Client: The target is a B30.2/SPRY domain-containing protein from Paramecium.

Target sequence: MEYPDGYLLPLFSWDPKRTSTKLKLCQDQLQVIATDGSGFKSAIGDQEFTPGYKYYYEIKILKGSLIKLGVCTKNGLFQDQAFSDNEEGWAIYNGELRHNSNSTGNKYGKQYKKGDVIGVMLNMIDGQLSFSINGENQGIAFECKELKEVPLYAAIAPIYKEDGIELLMAVRED

Starting binder: MKRKLSTYTQDGVTIEVWLIDEEDPDIISVEVDDIIISVRRRPGESEEETRRRLSALARAKIRKLYKERQ

Predicted structure:
């Protein structure tokens, strides 16, 4: 058997302590499934991404086209909000960016849907966050000092009942 | 031989996981702290399914270590 290290044993899993109670963690805390449709709520990873390194993780969309994906600080919102609703989080949202907003953001990248694999590329050396869809790089989504100066965590935010994702891999790039 | 696969940190607790080099291609082994966890591919099991079993066992051990060290 030959797998990339981050596929064999992903760097993180979803943190039960920082996952909305409206989300169910499945498949040994690698899958997140929304149990209701009452609005955005988030799951946050259990491992910090440390400044000075590059990180990569992949999410398979199991269901839902409106799931927010990205990163947040240790103070990321989760119970009844998207992690990107305030300054603590950065996300893509189906062809748009979200940061410190629950309603507006610039256009970015393609829309994604069930079956798509979203790559999240976090460069904490240069403070850049980029995404890919099915291996196609969508370009730099965010570039700012906060993305290289404070610890960050993976985060996702479903909205509708049965929206779901699976963490496929996660690795620190040395 | 072994190589560091991942370092897990939560709530100030750090746990290292090492990949163990196995000669048998049907066996995957990791060392969590000082405990070796191994899985053998079962008949009819895909490589992805075998990887998931290893990951589940390793993560269960990591969670137990976090609980014991807090």

Consultant: None of these binders has been made or tested, so every structure and binding effect is a prediction.

Client: In the first trial, will A58L let the binder engage the target more strongly?

Consultant: No, far less strongly, according to the prediction. Ala58, on the binder's helix, packs against target Leu9, and with leucine there no reliable pose emerges. The space probably suits a methyl group and little more. The starting design remains the incumbent, our best so far.

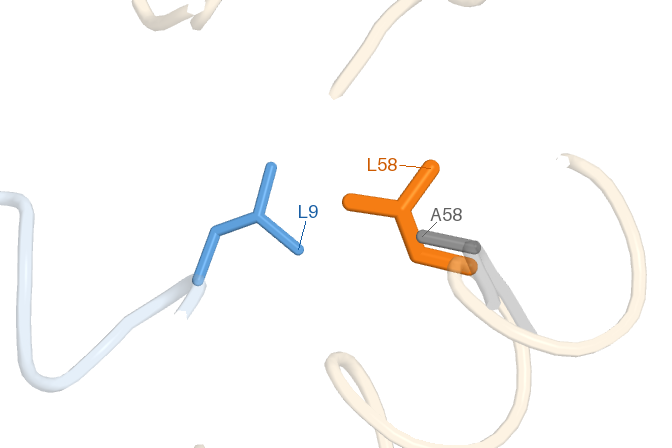
A58L beside target Leu9, with the old side chain gray, the new one orange and the target's residues blue. Dashes in these pictures mark polar contacts in a single prediction; the discussion ignores those that don't recur across predictions.

Client: Is the binder improved by S6Y together with R59L?

Consultant: It appears not; predicted binding worsens, and both are dropped. Binder Ser6 only grazes target Leu9, but Arg59 rests on target Leu9, Pro10, Ser13 and Asp28 and hydrogen-bonds to the backbone of Pro10 and Phe12. Leucine cannot make those bonds, though the variant has no dependable pose and neither replacement can be blamed alone.

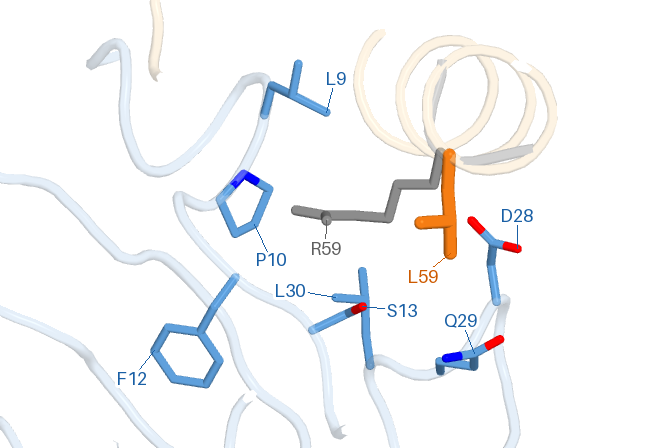
R59L laid onto the earlier pose, near target Pro10, Phe12 and Asp28.

Client: Is binding enhanced by the Q10R variant?

Consultant: Yes, enhanced in the model, so it becomes the incumbent. Gln10, on the binder's first strand, hardly reaches target Asp46 and Gln47, whereas arginine forms a salt bridge with target Asp15. Positive charge near these acids seems to outweigh repulsion from target Lys17 and the loss of binder Arg63's packing on target Gln29.

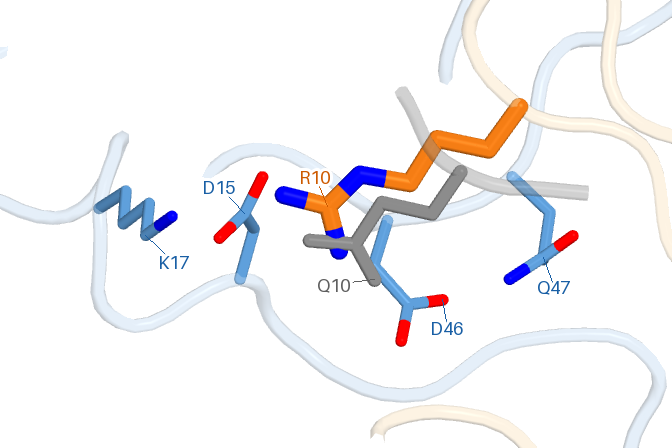
Q10R with target Asp15, Lys17, Asp46 and Gln47.

Client: With Y8H and A56V, would the binder hold on more firmly?

Consultant: Yes, more firmly, the prediction says, and both carry forward. Binder His8 keeps tyrosine's packing on target Leu9 and Leu11, while its backbone partner switches from Leu9 and Pro10 to Leu11. Binder Val56 lies against target Asp28, as alanine does.

The helix contacts also rearrange. Binder Ser55 gains a hydrogen bond to target Leu8's backbone, Arg63 gains one to target Ser13, and Arg59 meets target Leu30. Binder Arg51 leaves target Tyr3 and Tyr7, and Arg52 loses its salt bridge to target Glu166. The helix may sit better, but the credit cannot be divided between the replacements.

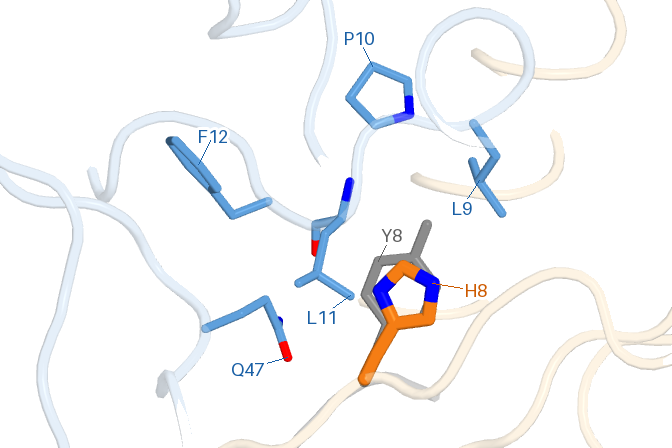
Y8H with target Leu9, Pro10, Leu11, Phe12 and Gln47.

Client: Does I35E sacrifice binding strength?

Consultant: No, predicted strength improves, and Glu35 joins the incumbent. Neither side chain at this position, on the binder's fourth strand, makes a lasting contact with the target, so the contacts leave the gain unexplained.

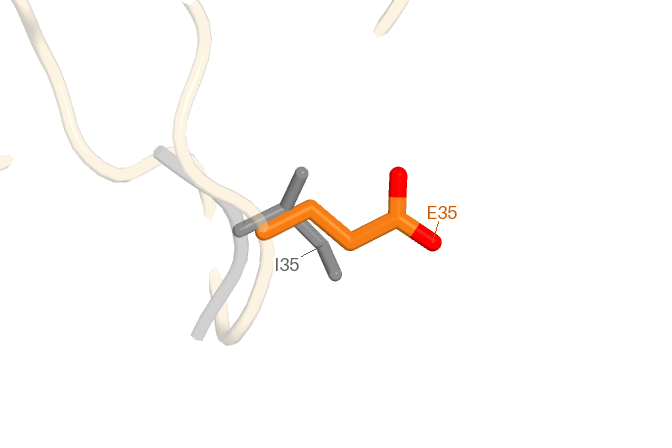
I35E, with no target residue near enough to draw.

Client: What consequence does R10Q have for binding?

Consultant: Computed binding becomes much weaker, so binder Arg10 stays. Restoring glutamine trades the salt bridge with target Asp15 for a hydrogen bond to target Gln47. A neutral polar contact appears to be a poor substitute for charge here.

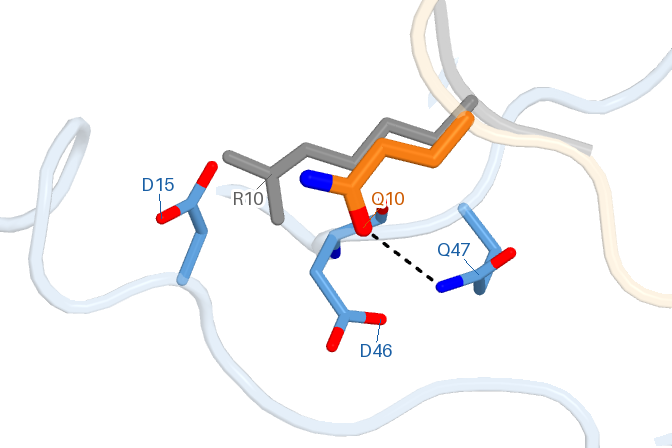
R10Q with target Asp15, Asp46 and Gln47.

Client: Will L5V let the binder grip the target more strongly?

Consultant: No, the expected grip is far weaker, and the incumbent stands. Leu5, on the binder's first strand, packs against target Asp5, Leu8 and Leu9. With valine, the model cannot settle on a pose. Although also hydrophobic, valine is shorter and branches nearer the backbone, so it may fail to cover that patch.

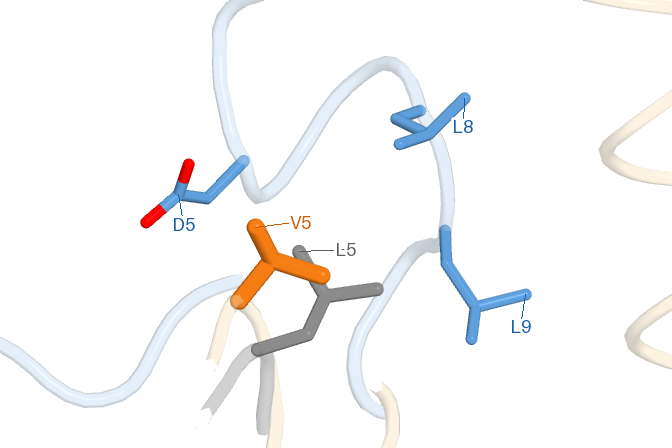
L5V with target Asp5, Leu8 and Leu9.

Client: Is the binder improved by R10A?

Consultant: It appears not; modelled binding worsens, and we keep arginine. Alanine gives up the bridge to target Asp15 and merely brushes Asp46 and Gln47. This again suggests that charge matters, though the contacts do not show why alanine costs less than glutamine.

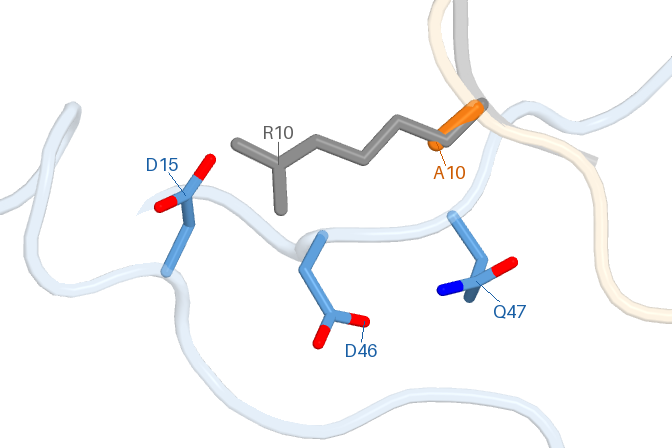
R10A with target Asp15, Asp46 and Gln47.

Client: Is binding enhanced by the variant with T9V and V17A?

Consultant: No, it is predicted to be essentially unaltered, and neither is adopted. Binder Val9 preserves threonine's packing on target Glu48 and its hydrogen bonds to Gln47 and Glu48. Those bonds use the binder's backbone, which probably makes the hydroxyl dispensable. On the binder's second strand, Ala17 gives up most of valine's contact with target Leu9, with no evident cost to the pair.

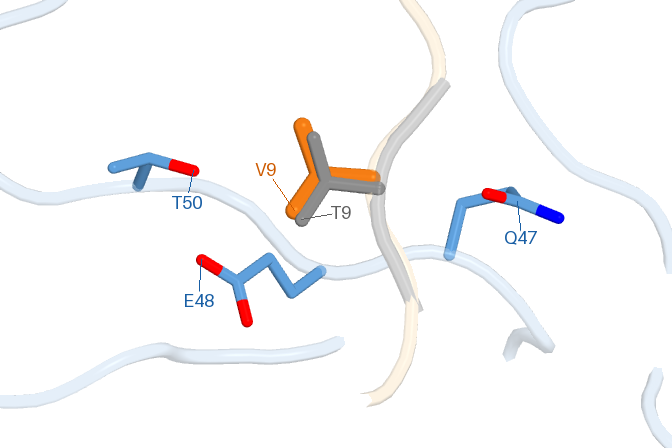
T9V with target Gln47, Glu48 and Thr50.

Client: With R3M and I62T, would the binder hold the target more firmly?

Consultant: No, far less firmly by prediction, so the incumbent is unchanged. Arg3, on the binder's first strand, forms a salt bridge with target Asp5, while Ile62, on its helix, only skims target Leu9 and Gln47. The variant yields no trustworthy pose. Uncharged methionine is a plausible cause, but this trial cannot separate it from the threonine.

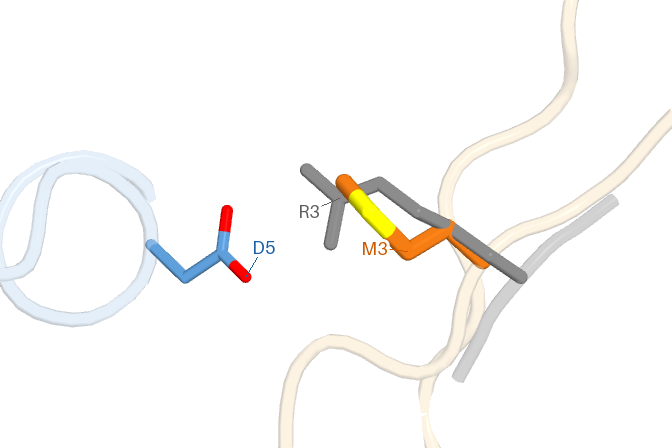
R3M laid onto the earlier pose, beside target Asp5.

Client: Does combining R51K and Y66N sacrifice binding strength?

Consultant: No, computed strength improves, and both enter the incumbent. On the binder's helix, Lys51 packs on target Leu8 as arginine does. Binder Asn66 retains tyrosine's hydrogen bond to target Gln47 without the ring's packing. Smaller side chains seem sufficient, but the contacts reveal neither why the pair helps nor which replacement matters.

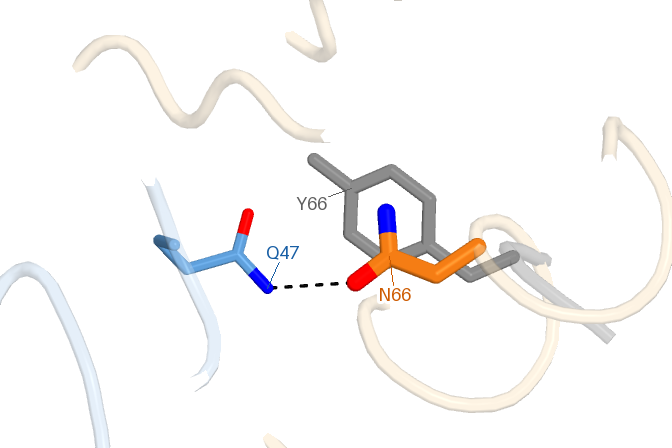
Y66N beside target Gln47.

Client: What consequence do K4N and R63G have for binding?

Consultant: Predicted binding becomes weaker, and both are set aside. Binder position 4 scarcely meets target Asp5 with either side chain. Glycine, however, removes binder Arg63's salt bridge to target Asp28, its hydrogen bonds to Ser13 and the Asp28 backbone, and its packing on Gln29. Binder Arg59 also loses the salt bridge it has by now with Asp28, while binder Thr7 picks up target Arg172. The dismantled polar network is the likelier cause, although R63G is not tried alone.

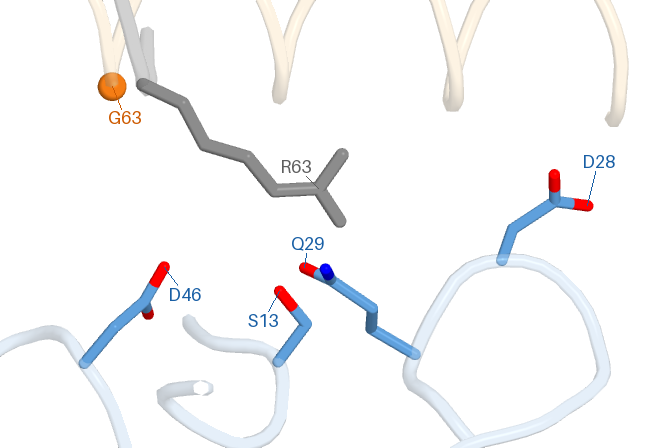
R63G with target Ser13, Asp28, Gln29 and Asp46.

Client: Will R59F let the binder engage the target more strongly?

Consultant: No, much less strongly in the model, so binder Arg59 stays. Phenylalanine keeps the contact with target Leu30 and adds Leu9, Pro10, Phe12 and Ser13, but forfeits the salt bridge to Asp28.

The pose shifts too. Binder His8 leaves target Leu9, and binder Thr9 loses its backbone pairing and packing with target Glu48. New contacts form from binder Arg10, Leu19 and Arg52 to target Asp46, Leu8 and Glu166, respectively, yet apparently fail to compensate. As the leucine variant hints, this site seems to need arginine's charge and hydrogen bonding more than hydrophobic bulk.

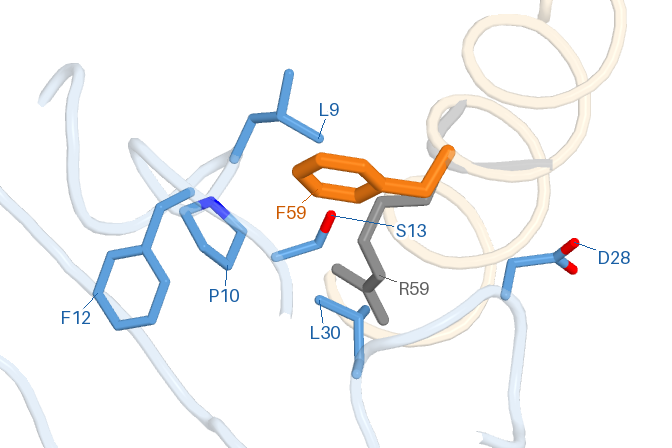
R59F with the old binder laid onto the new pose, near target Leu9, Phe12, Asp28 and Leu30.

Client: Is the binder improved by R3A?

Consultant: It appears not; predicted binding worsens sharply, and the incumbent holds. Alanine loses the salt bridge to target Asp5 and makes no stable contact of its own, although binder Thr7 gains one with target Arg172. This single replacement supports the idea that missing charge also hurts the methionine variant.

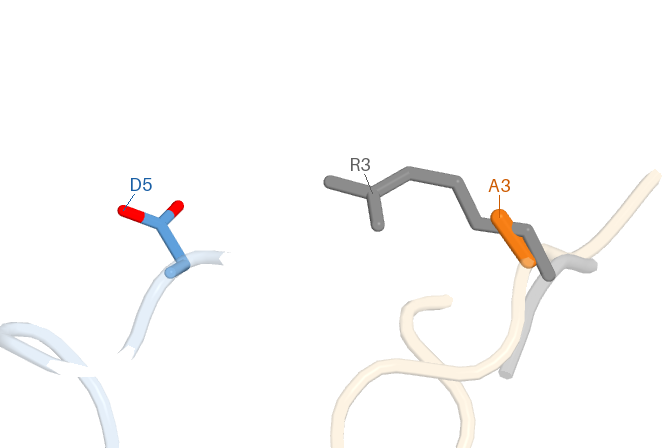
R3A beside target Asp5.

Client: Is binding enhanced by the R10K variant?

Consultant: No, it is essentially unaltered in the prediction, so arginine remains. Binder Arg10 bridges to target Asp15 and hydrogen-bonds to the Asp46 backbone, while lying near the like-charged Arg18. Lysine only lightly touches target Asp15, Asp46, Gln47 and Glu48. Since it does about as well and both neutral residues do worse, positive charge near this acidic patch probably matters more than one particular bridge.

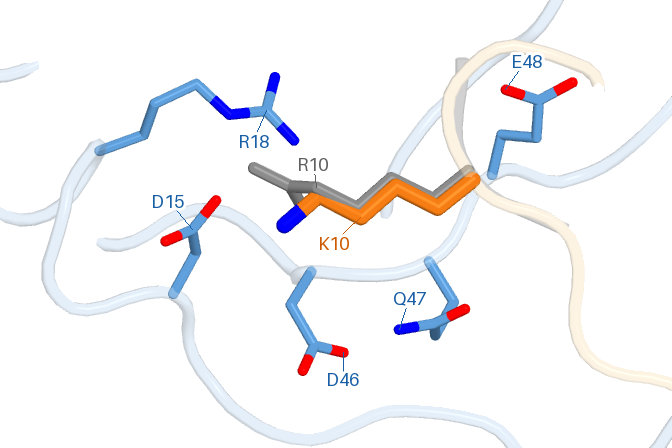
R10K with target Asp15, Arg18, Asp46, Gln47 and Glu48.

Client: Which design is best overall?

Consultant: The incumbent, carrying Y8H, Q10R, I35E, R51K, A56V and Y66N. Its modelled interface is confident, and it is predicted to bind far better than the starting design.

Final binder: MKRKLSTHTRDGVTIEVWLIDEEDPDIISVEVDDEIISVRRRPGESEEETKRRLSVLARAKIRKLNKERQ

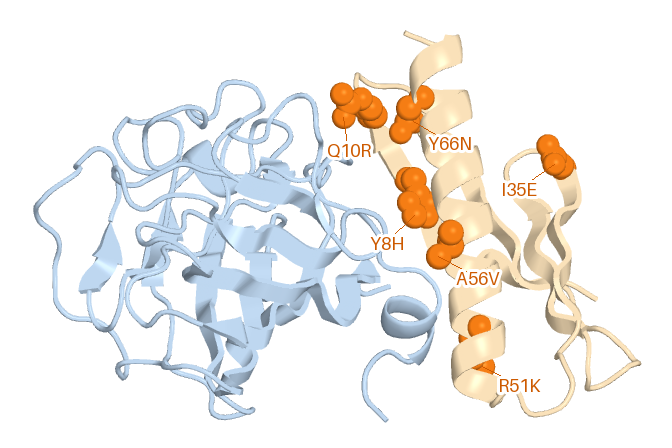
The whole final complex, with the target pale blue, the binder pale orange and side chains that differ from the start as orange spheres.

Client: What does this target want from a binder?

Consultant: The predictions favor a closely fitted hydrophobic contact surrounded by positive charges. Around target Leu8 and Leu9, they favor leucine at binder position 5 and a small alanine at 58. Binder Arg3 should meet target Asp5, and position 10 should offer arginine or lysine near target Asp15. Binder Arg59 and, less certainly, Arg63 should face target Asp28.

The binder's backbone at position 9 should stay paired with target Glu48, with either threonine or valine as its side chain. His8 with Val56, and Lys51 with Asn66, are favored as pairs, while Glu35 helps for no visible reason. The predictions argue against enlarging Ala58, shortening Leu5, or neutralizing positions 3, 10 and 59, even in exchange for more packing.